Researcher: An arginine stands out at this site, set in a helix beside another arginine, with a lysine close by. It belongs to the target, a K+ channel tetramerization domain-containing protein from Paramuricea clavata, possibly just one domain of it.

The target sequence is: MDAGEVPNDVFIHLNVGGQKLISKRSTLCQVKDSFFASRFSGRWPEDRDKRDDDGAELFDDNPQFFVAIVNYLRAKKYATKENPALPPKVPKDQLDDFENFVEYLRLSDEIIPREKFNQHSPGVTLEEHSRVAVHDPDKAEHRYVLGQNIYREKTHSFRLELEMFKDHFWMFVGIMRNCVVPPNNKSRRWPGSYGWARGQRGQVWKDGSPTIDNALKNKTKQGDTVKLVLDCDAAKLSLHLSTGQQFHIEIPKSQTWRLHVNLLNPNDRLRIINE

The starting minibinder is: GKKATLFAGDSVLEVDVDTLKNKDKDVVKAKYTLKNGESFDIFLPRSAFFNKKGKFDVTAESIANQLEAFDDEFIEELFSGSIDLDSLKDLYEE

This is the structural model for those sequences.
């Protein structure tokens, strides 16, 4: 219990490696137990030795990383369950350093997804620590991608950003029973495959068999996020669209599951982002 | 406009040749008619008809991949029978 007081929501003046920034306390303190929530809560006396000559809070850190995180926190204020803040993005060659900084700030659980892609068809490229799957640029051919983690109990969520996904293109998102060995690249048809596809028509795939669900038609587009919710204990898989629509299917109990994606079209690009 | 017709059993795919020839479009328009007579407009990515270099390169599989998640019966008939892709190529090259 915070001594019963709510601190004033003031502007905090920051100096990060010589770069001045201004942000509200409420913006910086959104993530409980983060470095920012502790430092800027207003529950503790300020440390005057940590200020520059102009009185700004001084940080000897990479200003580009710091700005990326603050901008994420600004976006988070306006995010919804249907339309989350997109993760901070940094140059690929700085990703290791950036993730170390995120961990130092105690923001890993907020920013860094626990899931990543793993086993995949030839013709898929995994990027950004295997959190981005990219279909080759050649011809339209089905390419599967499976997540690294195996789930057997409790509830797990996956947020996926449709980073490159043109109108009328097809993509499948769902889960796959872990004990299935992929015999070919048409993975939504495998026994143990459950999920949804957008294509010429909306599709629901249950144990590798499709049915048409026109409620899914034209409900996703490039730039959208979608959320899969795997409830292993209740034996239910759910798809949450950015429109607020939700779809649900029953899955077998007492199984082990992996995240499952199938890409068809050249340059389709899918990113795992944090819940 | 010119249409190129592909058959798989009782199912029919009619490809709009004008959109096929228009390389500024990302999709090729087509009309798909199911065995029961129901028809839909569909939009096939150009990559179903052209390779990376932009050359016409269509196969039964490249078309089936775009339709498979659409109609399982059509796909099974497509792979079991012949598709007259030469007719489509001829119309494209006119």
């Amino acid at each position: 219990m915070d001594a019963g007081e709510v601190p004033n929501d003031v502007f905090i003046h920051l100096n990060v490696g010589g770069q001045k920034l201004i942000s509200k306390r409420s913006t910086l303190c959104q993530v409980k137990d983060s470095f920012f929530a502790s430092r800027f809560s207003g529950r503790w006396p300020e440390d005057r030795d940590k200020r520059d000559d102009d009185g700004a809070e001084l940080f000897d850190d990479n200003p580009q990383f710091f700005v990326a995180i603050v901008n994420y926190l600004r976006a988070k204020k306006y995010a919804t369950k249907e339309n989350p803040a997109l993760p901070p993005k940094v140059p690929k060659d700085q990703l290791d350093d950036f993730e170390n900084f995120v961990e130092y700030l105690r923001l890993s659980d907020e920013i860094i997804p626990r899931e990543k892609f793993n086993q995949h068809s030839p013709g898929v490229t995994l990027e950004e620590h295997s959190r981005v799957a990219v279909h080759d640029p050649d011809k339209a051919e089905h390419r599967y991608v499976l997540g690294q983690n195996i789930y057997r109990e409790k509830t797990h969520s996956f947020r996926l950003e449709l980073e490159m996904f043109k109108d009328h293109f097809w993509m499948f998102v769902g889960i796959m029973r872990n004990c299935v060995v992929p015999p070919n690249n048409k993975s939504r048809r495998w026994p143990g495959s459950y999920g949804w596809a957008r294509g010429q028509r909306g599709q629901v795939w249950k144990d590798g068999s499709p049915t048409i669900d026109n409620a899914l038609k034209n409900k996703t587009k490039q730039g959208d996020t979608v959320k899969l919710v795997l409830d292993c204990d209740a034996a239910k898989l759910s798809l949450h669209l950015s429109t607020g629509q939700q779809f649900h299917i029953e899955i077998p109990k007492s199984q082990t599951w992996r995240l499952h994606v199938n890409l068809l079209n050249p340059n389709d690009r899918l990113r795992i982002i944090n819940e | 406009g010119k249409k190129a017709t592909l058959f798989a059993g009782d199912s029919v795919l009619e490809v709009d040749v004008d959109t096929l020839k228009n390389k500024d479009k990302d999709v090729v328009k087509a009309k798909y008619t199911l065995k029961n007579g129901e028809s839909f407009d569909i939009f096939l990515p150009r990559s179903a008809f052209f390779n990376k270099k932009g050359k016409f390169d269509v196969t039964a599989e490249s078309i089936a991949n775009q339709l498979e998640a659409f109609d399982d019966e059509f796909i099974e008939e497509l792979f079991s029978g012949s598709i007259d892709l030469d007719s489509l190529k001829d119309l494209y090259e006119e």

How do they meet?

Modeller: The structures, and every verdict on whether binding rises, falls or holds, are computed rather than measured. That arginine is Arg189. The binder's Glu68 forms salt bridges with it and with target Arg188 and Lys186, and binder Asp72 also pairs with it. From the binder's fourth strand, Phe43 and Pro45 rest against target His168 and Phe169, respectively.

Researcher: What happens to the binder with Ser47→Asn in a loop, plus Asn65→Tyr and Ala69→Thr in the second helix?

Modeller: This variant is far less likely to bind, by the model. Originally Ser47 lies against target Pro266, Asn65 hydrogen-bonds to the backbone of target Ala140 while contacting His142 and Leu264, and Ala69 grazes target Gln203 and Trp205. The variant has no reliable placement. Larger side chains may crowd the interface, but no single mutation can be blamed.

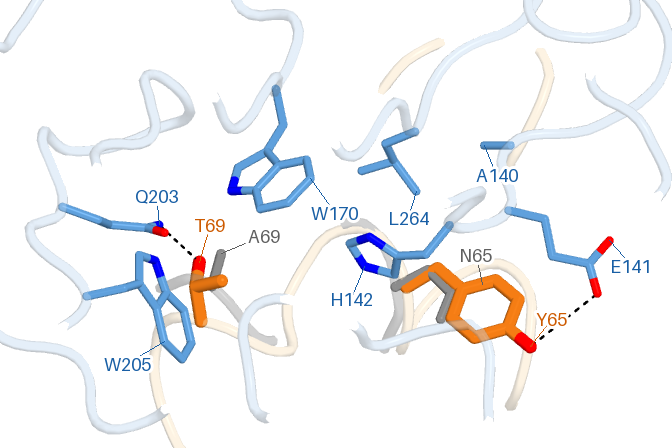
Asn65→Tyr and Ala69→Thr are shown with old side chains gray, new ones orange, and target residues, including Ala140, His142 and Trp205, blue. In every panel, a dashed line is a polar contact in that particular model; the text goes by what most predictions agree on, which may be fewer bonds.

Researcher: And Ala30→Gly, in the third strand?

Modeller: It is computed to be favorable, and becomes the baseline, the design that further mutations build on. Neither residue has a steady contact with the target. Elsewhere, binder Glu68 stops packing against target Arg189 but keeps the salt bridge. The contacts don't explain the gain.

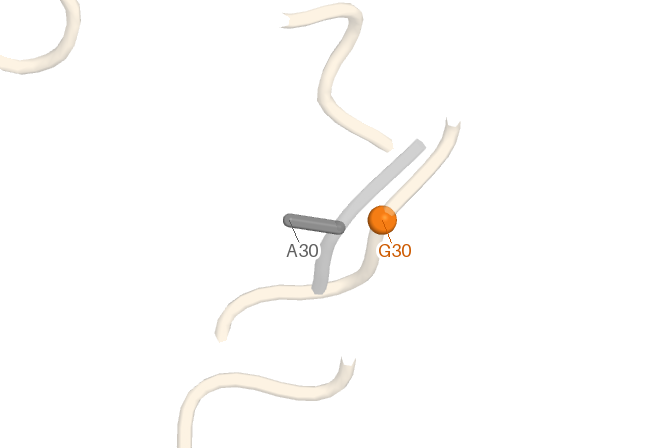
Ala30→Gly is shown with no target residue close enough to draw.

Researcher: What about Phe40→Ile and Phe43→Asn in the fourth strand, with Glu68→Arg in the second helix?

Modeller: Together they are predicted to diminish binding sharply. In the baseline, Phe40 brushes target Arg201, Phe43 meets target His168 and makes a backbone hydrogen bond to Gln200, and Glu68 pairs with the target's basic cluster. No dependable complex emerges afterward. Charge repulsion at binder Arg68 is plausible, though losing the aromatic rings could also matter.

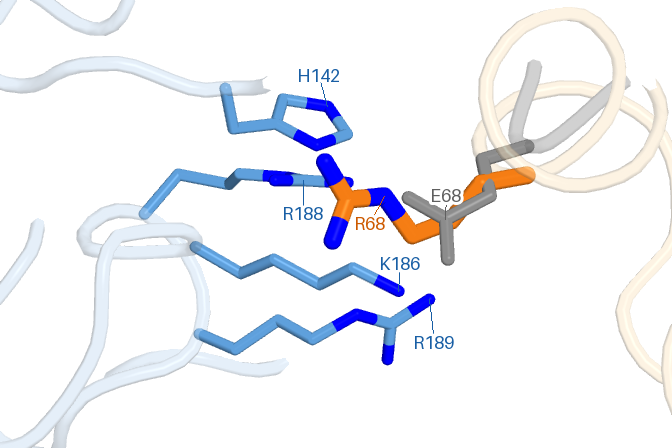
Glu68→Arg appears near target Lys186, Arg188 and Arg189, with the variant laid onto the earlier pose.

Researcher: How does Asp72→Glu fare, in the loop after that helix?

Modeller: The modelled interface deteriorates greatly. The salt bridge to target Arg189 survives, but binder Val27 loses target His168, and binder Glu61 comes near the like-charged target Glu141. The extra methylene may preserve the ion pair at the price of shifting the binder.

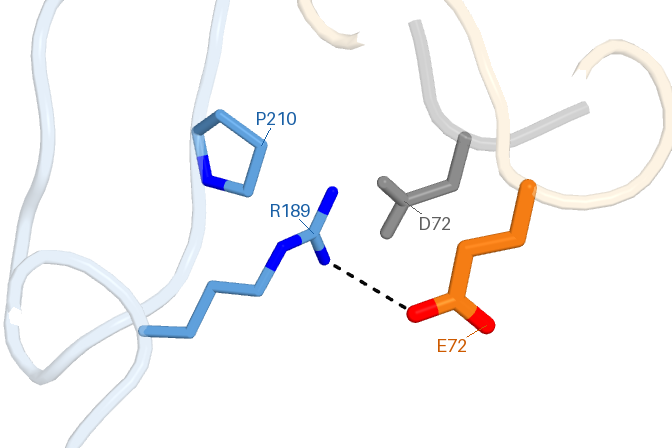
Asp72→Glu is drawn beside target Arg189 and Pro210.

Researcher: Pro45→Val, in the fourth strand?

Modeller: That is computed to be unfavorable. Valine contacts target Phe169 as proline does, and binder Glu68 gains a hydrogen bond to target His142, but binder Ser47 leaves target Pro266. Proline's ring may help position the following loop.

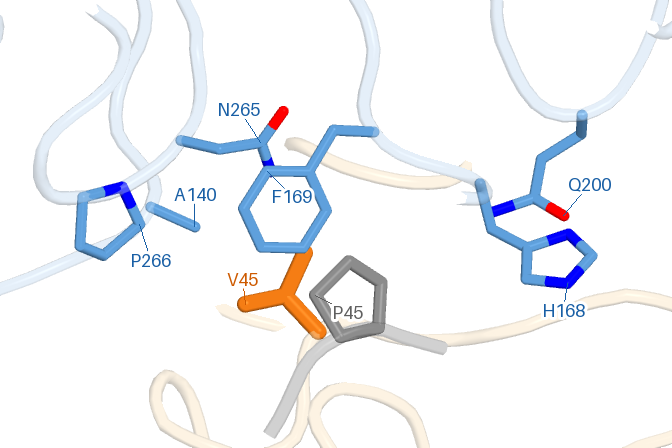
Pro45→Val is shown with target His168, Phe169 and Pro266.

Researcher: What does Gln66→Met do in the second helix?

Modeller: It makes the design much less likely to bind, by the model. Glutamine hydrogen-bonds to target Asn265, whereas the methionine variant cannot be placed with confidence. Methionine has similar reach but no amide, which suggests that the polar tip matters.

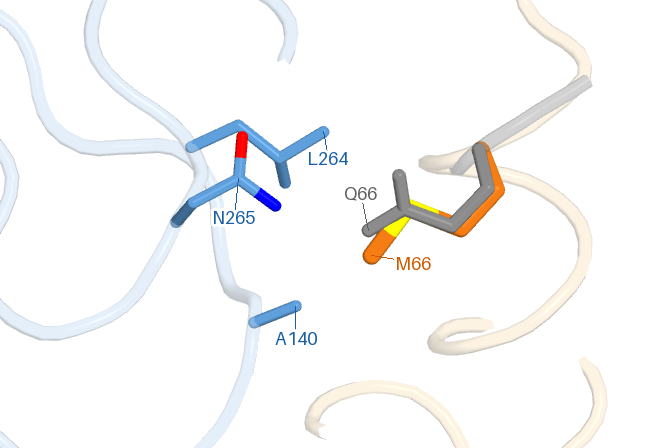
Gln66→Met appears with target Ala140, Leu264 and Asn265.

Researcher: Suppose Phe43→Met, Glu68→Arg and Asp72→Leu come together.

Modeller: Predicted binding falls steeply. The mutations remove the ring lying on target His168 and both acids that pair with target Arg189, and the resulting arrangement is uncertain. A poorer charge match is a reasonable inference, but the individual effects can't be separated.

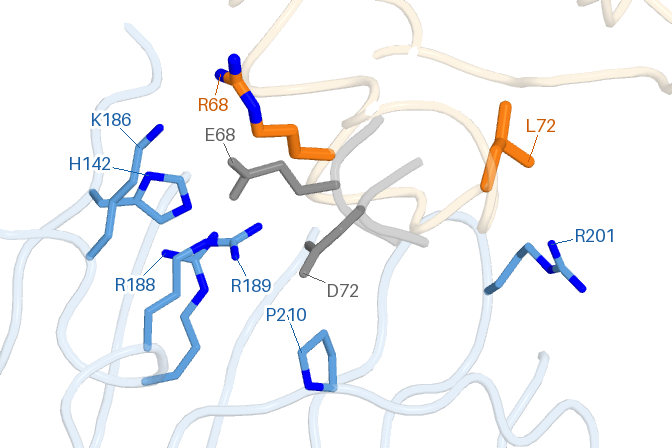
Glu68→Arg and Asp72→Leu are shown near target Lys186, Arg188 and Arg189, with the variant laid onto the earlier pose.

Researcher: And Leu44→Val in the fourth strand, Asp57→Phe in a loop, and Glu68→Met?

Modeller: The combination is computed to be strongly unfavorable. Beforehand, Leu44 only skims target Gln200, Asp57 makes a backbone hydrogen bond to target Lys139, and Glu68 holds its salt bridges. The variant finds no convincing position. Neutral methionine cannot form those bridges, which may be part of the cost.

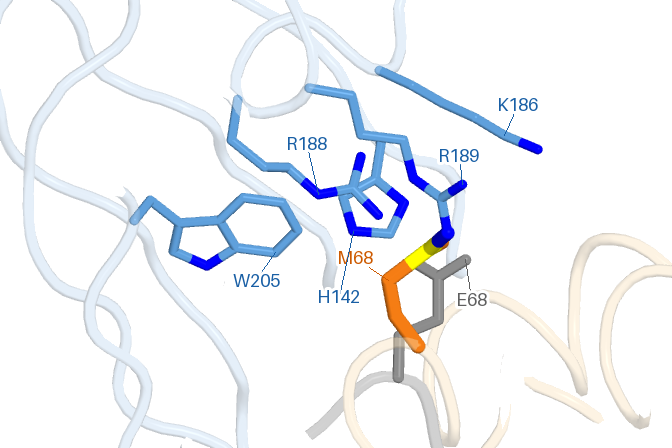
Glu68→Met is drawn with target His142, Lys186, Arg188 and Arg189.

Researcher: What of Phe43→Pro, Ser47→Gly and Glu68→Tyr?

Modeller: By the model, binding becomes far less likely. There is no trustworthy structure in which to follow the old contacts with target His168, Gln200, Pro266 and the basic cluster. Proline lacks a backbone NH and can distort a strand, glycine loosens a loop, and tyrosine lacks the negative charge. Any of these might contribute.

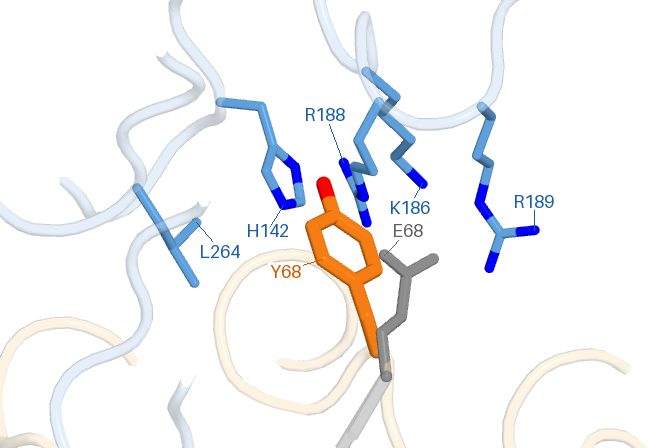
Glu68→Tyr appears near target Lys186, Arg188 and Arg189, with the variant laid onto the earlier pose.

Researcher: How about Gln66→His?

Modeller: It is predicted to diminish binding greatly. The hydrogen bond to target Asn265 gives way to an unsettled docking arrangement. Histidine can hydrogen-bond too, so polarity alone seems insufficient; glutamine's reach and geometry probably count.

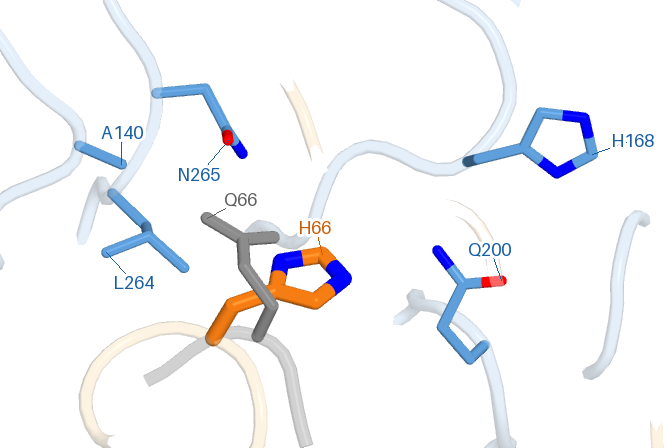
Gln66→His is shown with target Gln200, Leu264 and Asn265.

Researcher: And Gln66→Leu?

Modeller: Here the modelled interface deteriorates badly. Leucine makes only glancing contact with target Ala140, Gln200 and Leu264, and the bond to Asn265 is gone. Like methionine and histidine, it points to a need for the amide.

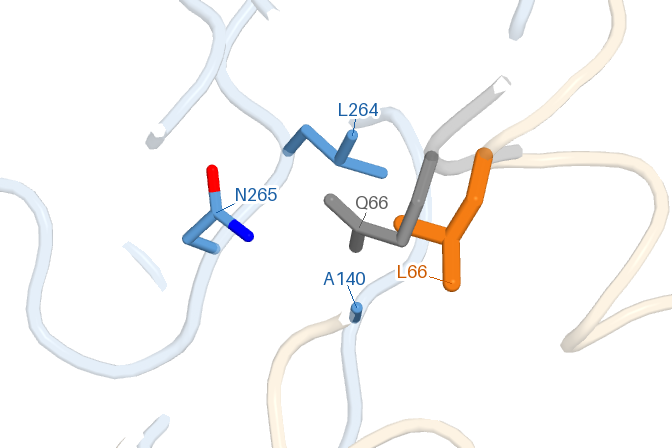
Gln66→Leu is drawn beside target Ala140, Leu264 and Asn265.

Researcher: What happens with Asp72→Ser?

Modeller: The modelled interface improves, and Ser72 joins Gly30 in the baseline. The salt bridge to target Arg189 is replaced by a backbone hydrogen bond, and serine nestles against target Trp205 and Pro210. Binder Glu76 and Glu77 gain salt bridges to target Lys186, and binder Glu68 packs against Arg189 again, although binder Asn65 loses target Leu264. Given the glutamate result, small size seems to suit this position more than charge does.

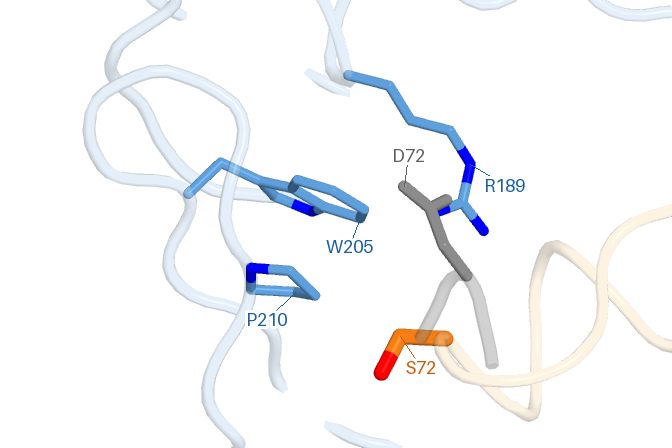
Asp72→Ser appears with target Arg189, Trp205 and Pro210, with the old binder laid onto the new pose.

Researcher: And Glu68→Asp?

Modeller: That variant is less likely to bind, by the model. Aspartate still pairs with target Arg188 and Arg189, but loses the bridge to Lys186 and the packing against Lys186 and Arg189. Binder Glu77 also parts from that lysine, while binder Asn65 gains a hydrogen bond to the backbone of target Ala140. The shorter acid apparently cannot span the whole cluster.

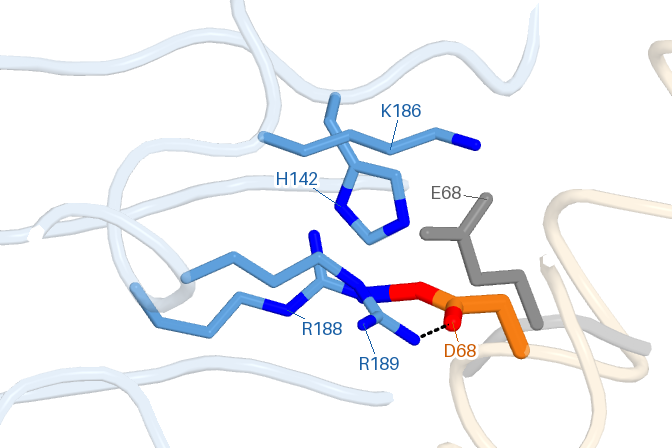
Glu68→Asp is shown with target His142, Lys186, Arg188 and Arg189.

Researcher: What about Ser47→Pro, Glu68→Asp and Ser72→Gly together?

Modeller: They are predicted to boost binding, and all three enter the baseline. Pro47 keeps the contact with target Pro266, Asp68 pairs with target Arg188 and Arg189, and Gly72 retains the backbone bond to Arg189 without serine's packing. Binder Pro45 now meets target Asn265, while binder Lys52 and Asn65 gain hydrogen bonds involving backbone, to target Asp138 and Ala140 respectively. Binder Glu76 and Glu77 both lose their bridges to target Lys186.

Since Glu68→Asp alone is computed to be unfavorable, the gain presumably depends on one or both accompanying mutations. Proline may steady its loop, and glycine may ease the backbone's fit, but neither is isolated.

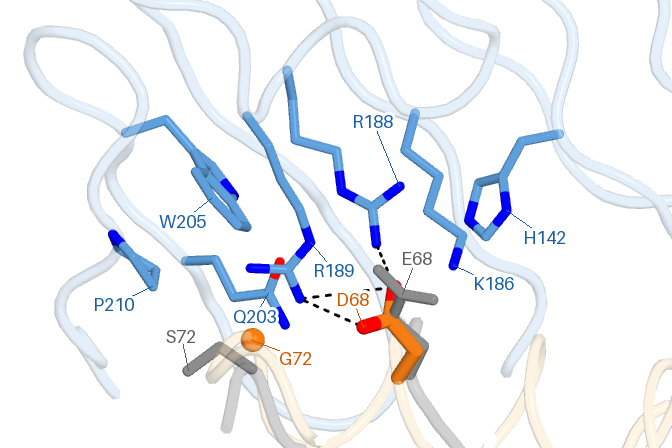
Glu68→Asp and Ser72→Gly are drawn with target Arg188, Arg189, Trp205 and Pro210.

Researcher: How does Leu44→Arg fare?

Modeller: It is computed to be highly unfavorable. Leucine has only a faint contact with target Gln200, yet the arginine variant has no reliable placement. The contacts hardly explain this; perhaps leucine supports the binder's own fold.

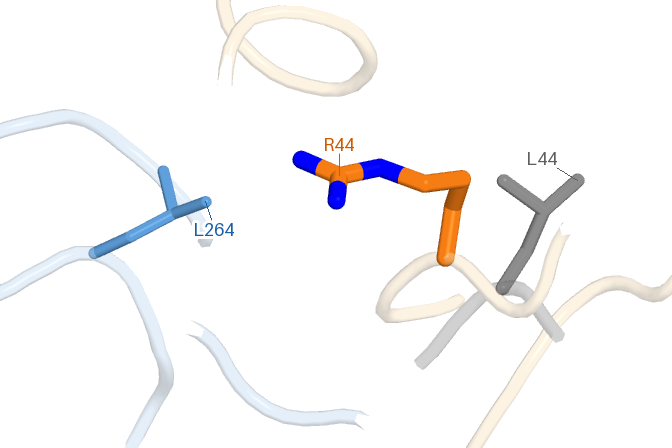
Leu44→Arg appears beside target Leu264.

Researcher: And Phe70→Asp, in the second helix?

Modeller: Expected binding drops a long way. Phenylalanine lies against target Gln200 and Arg201, with a backbone hydrogen bond to Gln203. Aspartate instead pairs with target Arg189. Binder Phe40 and Phe43 lose their packing against Arg201 and Gln200, and binder Lys52 loses its bond to target Asp138. The new charge may draw the binder out of position.

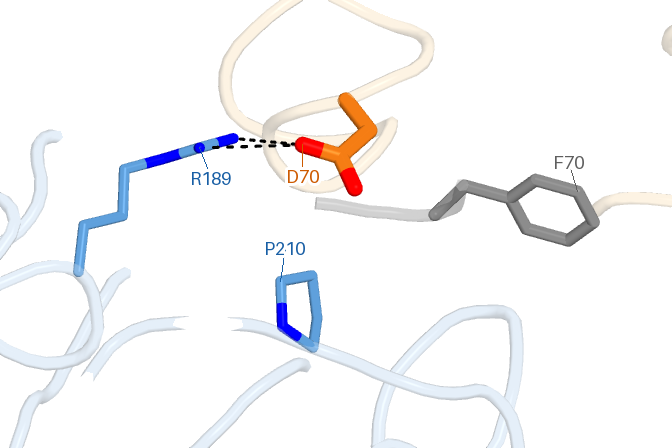
Phe70→Asp is shown with target Arg189 and Pro210, with the old binder laid onto the new pose.

Researcher: What does Phe70→Gln do?

Modeller: The modelled interface deteriorates. Glutamine touches target Gln200 and hydrogen-bonds to its backbone, but gives up Arg201 and Gln203. Binder Gln66 gains contact with target Leu264, while Lys52 again loses its bond. A neutral side chain seems better tolerated than aspartate, though neither replaces the ring's broad surface.

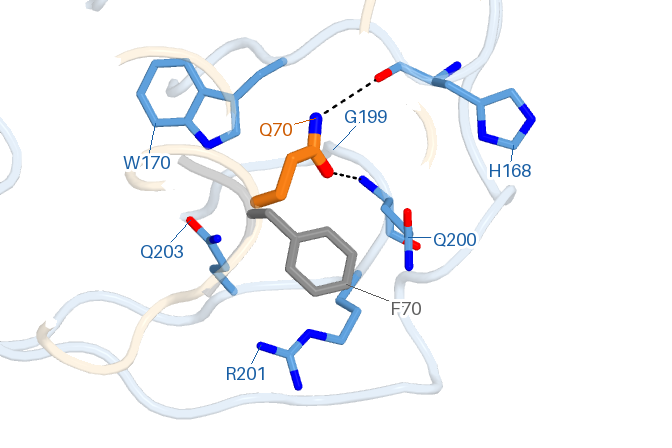
Phe70→Gln is drawn with target Trp170, Gln200, Arg201 and Gln203.

Researcher: Which design comes out best overall?

Modeller: The one carrying Ala30→Gly, Ser47→Pro, Glu68→Asp and Asp72→Gly relative to the start. By the model it is far more likely to bind than the starting design, and its interface is confidently predicted.

Its sequence is: GKKATLFAGDSVLEVDVDTLKNKDKDVVKGKYTLKNGESFDIFLPRPAFFNKKGKFDVTAESIANQLDAFDGEFIEELFSGSIDLDSLKDLYEE

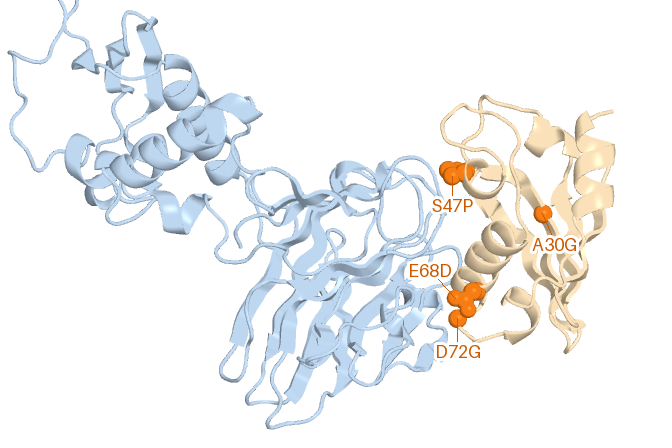
The whole final complex shows the target pale blue, the binder pale orange, and side chains that differ from the start as orange spheres.

Researcher: So what does this target want from a binder?

Modeller: The predictions favor an interface centered on the binder's second helix: glutamine at 66 for target Asn265, an acid at 68 for target Arg188 and Arg189, and an aromatic ring at 70 for target Gln200 and Arg201. Glutamate is preferred at 68 in the direct comparison, although aspartate serves alongside Pro47 and Gly72. Position 72 suits a small residue, serine or glycine, that allows a backbone bond to Arg189.

On the binder's fourth strand, they favor keeping Leu44, and Pro45 against target Phe169. Binder Phe43 and Asn65 also hold contacts, but change only in combinations, so their individual worth is uncertain. They disfavor replacing Gln66, polar substitutes at 70, glutamate at 72, arginine at 44, and combinations that remove the negative charge at 68.